# Minibinder mutations against an Xcc1710-like domain

The target was an Xcc1710-like domain-containing protein from Betaproteobacteria.

Target sequence: MQLHADRSDVQMVTGYGPSWIAINKQEHRNNLLLGSSGFLRPWNCSRFEDLTAAHFAELAELNAEVIIFGSGKSIRFVHPSWLQPLMQKRIGLETMDTHAACRTYNVLAGEGRNVIAALLLE

Starting binder: SPEEPEIRRLYARLMELFFAIVRHFKQGDFDSPELQRLYDEYDRVAARLAELKRRNPEVAKRYPYGGQ

Predicted structure:
Amino acid sequence: MQLHADRSDVQMVTGYGPSWIAINKQEHRNNLLLGSSGFLRPWNCSRFEDLTAAHFAELAELNAEVIIFGSGKSIRFVHPSWLQPLMQKRIGLETMDTHAACRTYNVLAGEGRNVIAALLLE
Amino acid sequence: SPEEPEIRRLYARLMELFFAIVRHFKQGDFDSPELQRLYDEYDRVAARLAELKRRNPEVAKRYPYGGQ
Repeated sequence: MQLHADRSDVQMVTGYGPSWIAINKQEHRNNLLLGSSGFLRPWNCSRFEDLTAAHFAELAELNAEVIIFGSGKSIRFVHPSWLQPLMQKRIGLETMDTHAACRTYNVLAGEGRNVIAALLLE
Repeated sequence: SPEEPEIRRLYARLMELFFAIVRHFKQGDFDSPELQRLYDEYDRVAARLAELKRRNPEVAKRYPYGGQ
């Protein structure tokens, strides 16, 4: 097998619906962590009510410039103490509904910003 | 619902507390007694609001907080 050297892919949102998000034209029906640096992986949470401080502490370890939190079909805020690890590292967090988060991620990623979208589909 | 005015007031207060806590973070304060008092009030207000929302499920839909 012959491969060219790997390069980082820019992961862009190419569509969305009520229960799915398409990244580079592939549909996903699970919660997602999406990075402008080129990663895409499941976000290990189910519903907003299942989020914990640990989920947000783990986001702080990704060392993005800004986190875009898509809180589901409507804007929903987590307990403010959960933001402390992000704020201590001067990582910004913006909360919005998930479809707005997809659009905002695309703008920032397209500008070359170091951005992560943490997206709840529900 | 006769409880909706209290729900609205507590919801507004909860949002005030959220942003006050974030303001402390932006000023570099992560451990002051003042911040701890804000957390304590936040938790008390949140608990009372949650109780009222459970009693008033249709009203609760207009006041999202930490959940549905």

Every structure and binding effect here came from computational predictions of the complex, not from measurement.

## Around the target's His79 and Pro80

With D43P, predicted affinity for the target fell sharply. The binder's Asp43, in helix 2, had hydrogen-bonded to the target's His79, and the mutant could not be placed reliably on the target. Proline cannot make that bond and probably disrupted the helix too. The starting design remained the baseline.

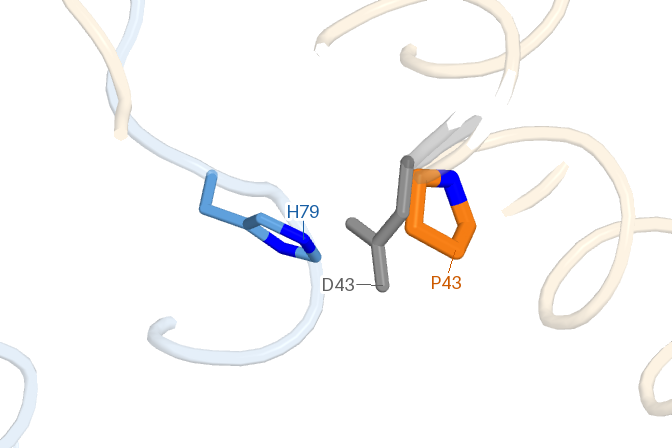
D43P beside the target's His79, with the old side chain in gray, the new one in orange and the target residue in blue. These views use one predicted model apiece and draw its polar contacts as dashes; the text follows the consensus of the predictions, so the two can differ.

F30Q with Y42I left a far weaker predicted binder. The binder's loop residue Phe30 had rested against the target's Gln84, Met87 and Gln88, and its Tyr42, in helix 2, against the target's His79 and Pro80. With both rings gone, no convincing binding arrangement emerged. Lost packing was a plausible cause, but neither mutation could be blamed alone.

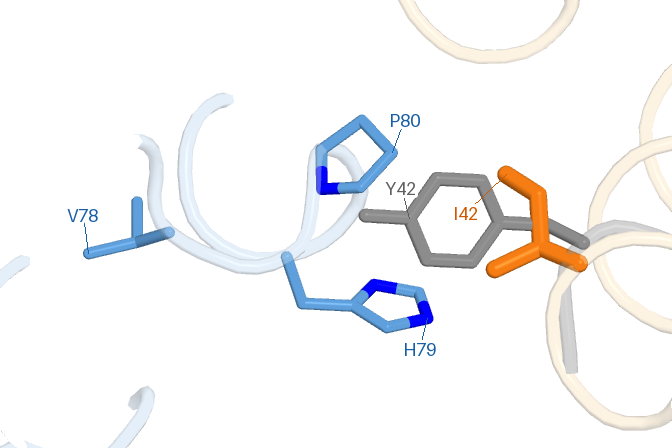
Y42I near the target's Val78, His79 and Pro80, with the mutant laid onto the earlier pose.

Consider F18L, in helix 1, which left predicted binding about where it was. The binder's Phe18 had reached the target's Phe77, Pro80 and Leu83, whereas the smaller leucine kept only Pro80. The binder shifted, and its Phe30 backbone gained a hydrogen bond to the target's Gln84, perhaps offsetting the loss. The baseline kept phenylalanine.

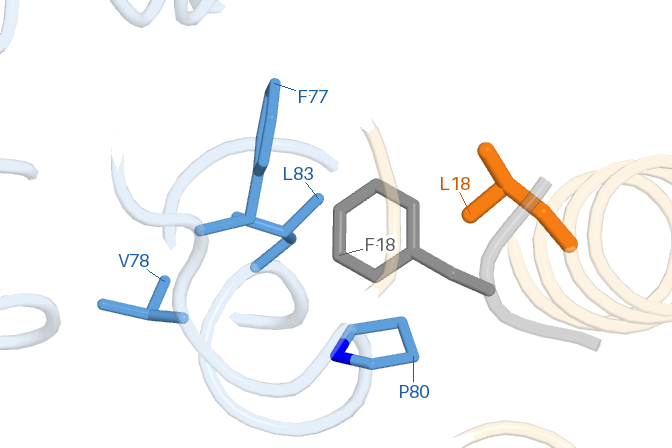
F18L among the target's Phe77, Pro80 and Leu83.

## The binder's tail and the target's Glu49

As for G67K, in the binder's tail, the mutant was predicted to bind more tightly. Glycine had only grazed the target's Phe48, while lysine lay against the target's Glu49. Opposite charges may have helped, or simply replacing a flexible glycine may have steadied the tail. This became the baseline.

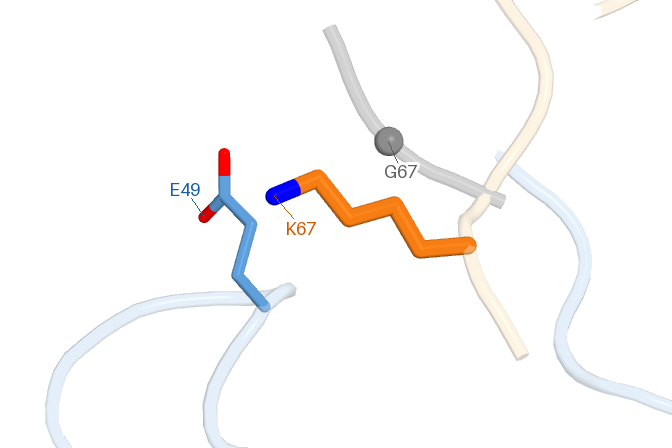
G67K beside the target's Glu49, with the old binder laid onto the new pose.

## The target's surface from Phe77 to Gln88

The computed affinity of the mutant carrying M15Q and F30V dropped steeply. In helix 1, the binder's Gln15 still met the target's Phe77, as methionine had, though with a more polar side chain. The binder's Val30 kept the target's Gln84 but lost Met87 and Gln88. In the tail, Gln68 gained a hydrogen bond to the target's His79, while Pro64 and Tyr65 came away from the target's Ser74 and Phe77, respectively. No single cause could be picked out, and neither mutation was kept.

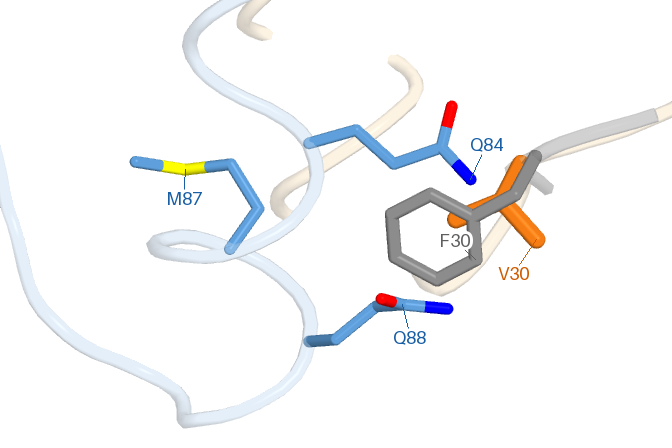
F30V facing the target's Gln84, Met87 and Gln88.

F18Y made for a stronger predicted binder and joined the baseline. Tyrosine preserved an aromatic ring against the target's Phe77 and Pro80, both natural partners for a flat side chain, but gave up the target's Leu83. No hydrogen bond to the target appeared for the added hydroxyl, so the contacts did not explain the gain.

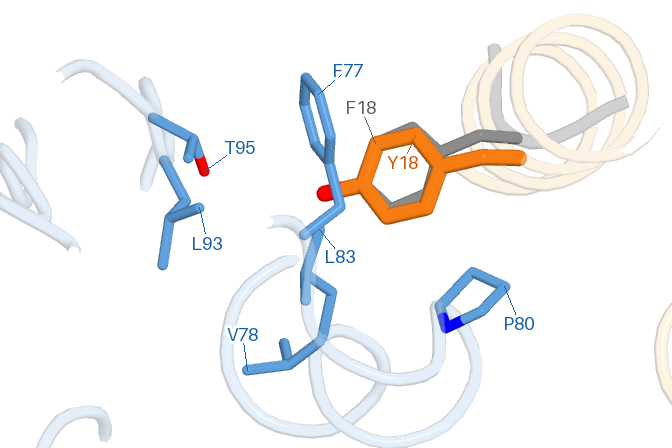
F18Y with the target's Phe77, Pro80, Leu83, Leu93 and Thr95.

Take F25L with Y65G, which together improved modelled binding. In helix 1, the binder's Phe25 had spanned the target's Pro80, Gln84 and Met87, and leucine retained only Met87. In the tail, Tyr65 had brushed the target's Phe48, and glycine brushed both that residue and the target's Arg76. Meanwhile, the binder's Tyr39 gained contact with the target's Pro80. Less bulk may have let the helices settle differently, though the credit belonged to the pair. Both mutations were carried forward.

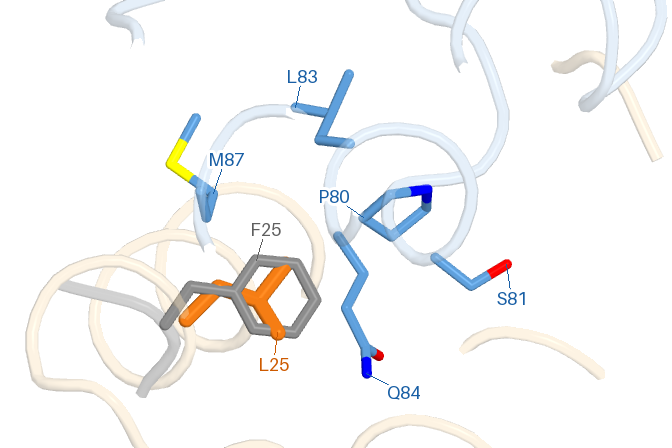
F25L near the target's Pro80, Gln84 and Met87.

## The binder's tail and interhelical loop

Turning to K67F, this mutant was predicted to bind much like the baseline. By now, the binder's Lys67 lay against the target's Phe48 and Trp82 and hydrogen-bonded to the target backbone at Glu49 and Leu51. Phenylalanine went to the target's Phe77 instead, whose backbone formed a hydrogen bond with that of the binder's Gly66. The binder's Gln68 gained packing and a hydrogen bond at the target's Phe48, while its Pro64 left the target's Arg76. These exchanges apparently balanced out, and lysine stayed.

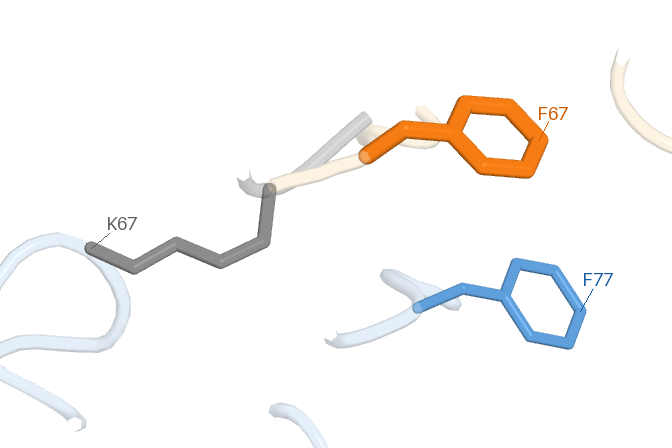
K67F beside the target's Phe77, with the old binder laid onto the new pose.

With F30D and Q68N, predicted affinity was maintained. The binder's Asp30 traded the ring's broad packing for a hydrogen bond to the target's Gln88, and its Leu25 picked up the target's Gln84. At the binder's tip, Gln68 had skimmed the target's His79, while asparagine found no lasting partner. The new contacts may have compensated for the missing ring. The baseline did not change.

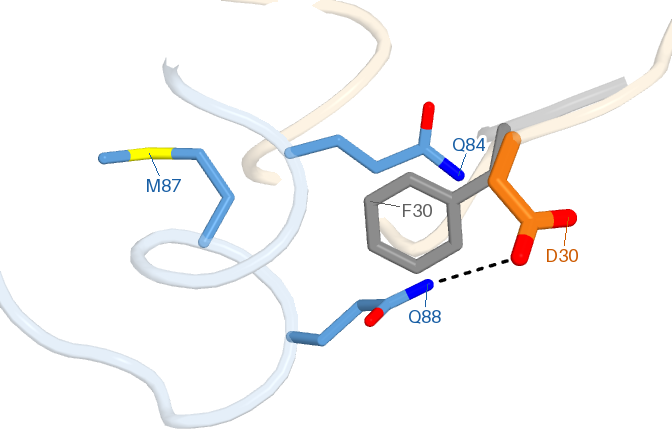
F30D facing the target's Gln84, Met87 and Gln88.

K67V gave an equally good binder in the predictions and was not adopted. Valine, short and nonpolar, could not reproduce lysine's hydrogen bonds and sat against the target's His79 instead. That suggested those bonds contributed little overall.

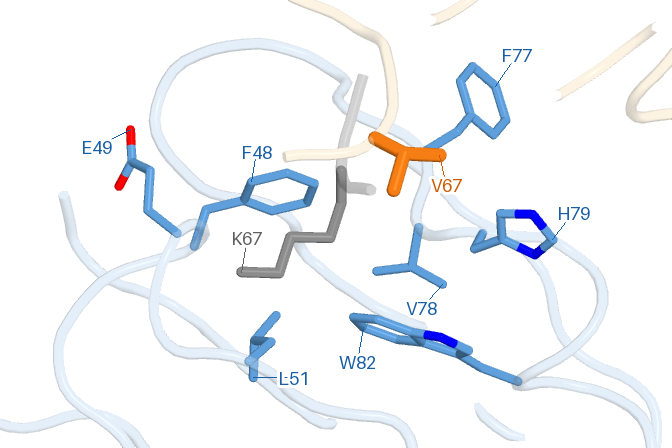
K67V with the target's Phe48, His79 and Trp82.

Now consider K67R, which also left computed binding essentially alone. Arginine kept the positive charge and the hydrogen bonds to the target backbone at Glu49 and Leu51, but lost the packing against the target's Phe48 and Trp82. That packing seemed dispensable too. The baseline retained lysine.

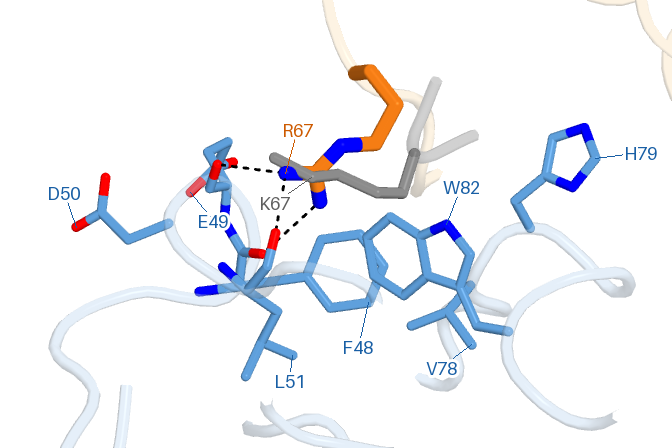
K67R with the target's Phe48, Glu49, Leu51 and Trp82.

## The binder's helices and tail

As for K26E, in helix 1, the mutant was expected to bind as well as the baseline and was set aside. The binder's Lys26 had leaned on the target's Met87, which glutamate hardly reached. Methionine is uncharged, which may be why reversing the charge mattered so little.

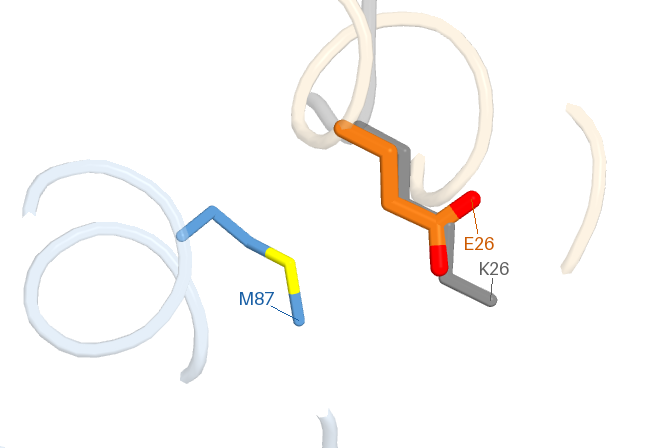
K26E beside the target's Met87.

The modelled affinity of the mutant combining R44E and K67A held steady. Position 44, in the binder's helix 2, made no persistent target contact with either side chain. Alanine in the tail lost all of lysine's contacts, again suggesting that they were not essential. Neither mutation was kept.

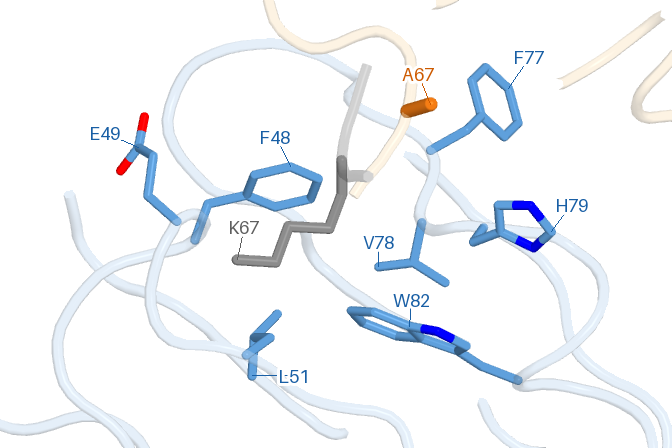
K67A with the target's Phe48, Glu49, Leu51 and Trp82.

I21V left the binder about as strong as before, by prediction. Valine, one carbon smaller, still reached the target's Pro80 from helix 1, and the binder's Leu25 added contacts with the target's Leu83 and Gln84. Either branched hydrophobic side chain seemed adequate, and isoleucine stayed.

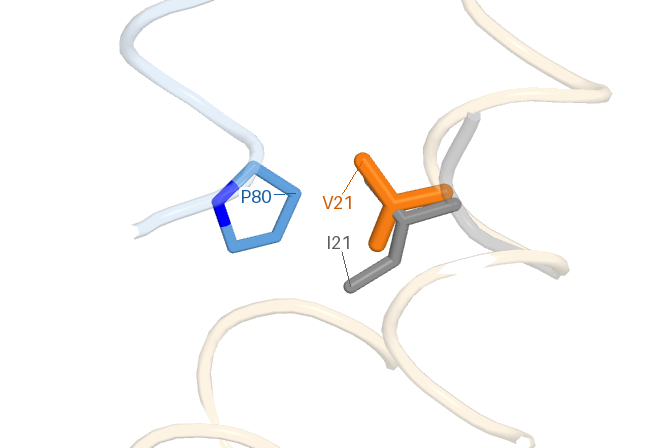
I21V beside the target's Pro80.

Take Y11E with F19Y, both in helix 1, which made little difference to predicted binding. The binder's Glu11 lost tyrosine's faint contact with the target's Ile75, and its Tyr19 only grazed the target's Phe77, where phenylalanine had packed. A new hydrogen bond between the backbones of the binder's Lys67 and the target's Phe77 may have made up the difference. The baseline stood.

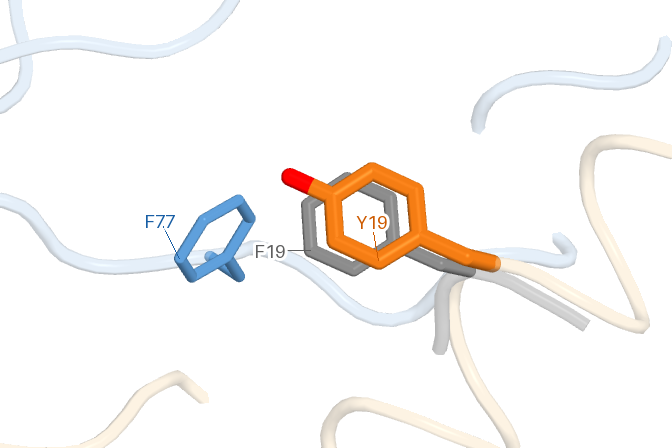
F19Y beside the target's Phe77.

With K67M, the binder was predicted to hold the target about as tightly as the baseline did. Methionine has much of lysine's length without its charged amino group, and it made no stable target contact. As with alanine, losing lysine's packing and hydrogen bonds had no clear cost. The mutation was not retained.

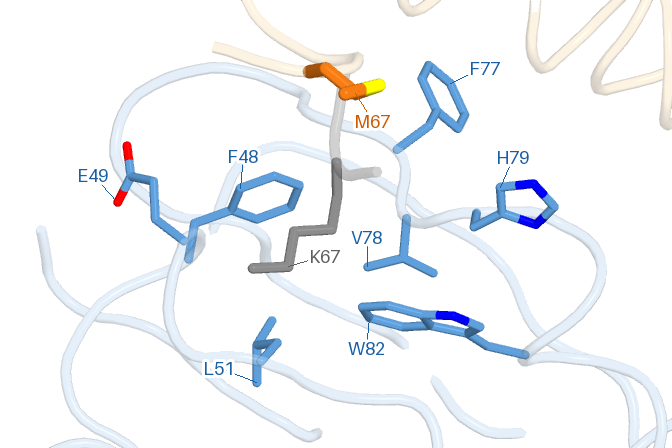
K67M with the target's Phe48, Glu49, Leu51 and Trp82.

## The whole interface

The best design carried F18Y, F25L, Y65G and G67K, and its predicted binding was far better than that of the start, with a confidently modelled interface.

Final binder: SPEEPEIRRLYARLMELYFAIVRHLKQGDFDSPELQRLYDEYDRVAARLAELKRRNPEVAKRYPGGKQ

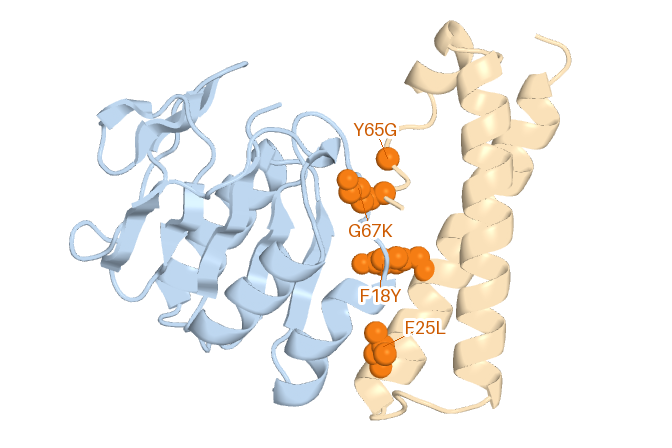
The final complex, with the target in pale blue, the binder in pale orange and the side chains that differ from the start as orange spheres.

So what did this target want? The predictions favored hydrophobic and aromatic cover over its Phe77, Pro80 and Met87. The binder's Met15, Tyr18 and Phe19 met the target's Phe77, its Tyr18 and Ile21 met Pro80, and its Leu25, Lys26 and Phe30 met Met87. At binder position 18, tyrosine beat phenylalanine, while position 21 accepted isoleucine or valine. Leucine at 25 was favored together with glycine at 65.

From helix 2, the favored design set Tyr39 and Tyr42 against the target's His79 and Pro80, with the binder's Asp43 hydrogen-bonding to that histidine. In the binder's tail, lysine beat glycine at 67, yet phenylalanine, valine, arginine, alanine and methionine all matched it later, so no particular chemistry appeared necessary there.

The predictions argued against proline at binder position 43, and against the pairs F30Q with Y42I and M15Q with F30V. Both pairs removed the binder's Phe30, but aspartate was tolerated there in a later baseline, so the binder's Met15 and Tyr42 deserved at least as much caution as that ring.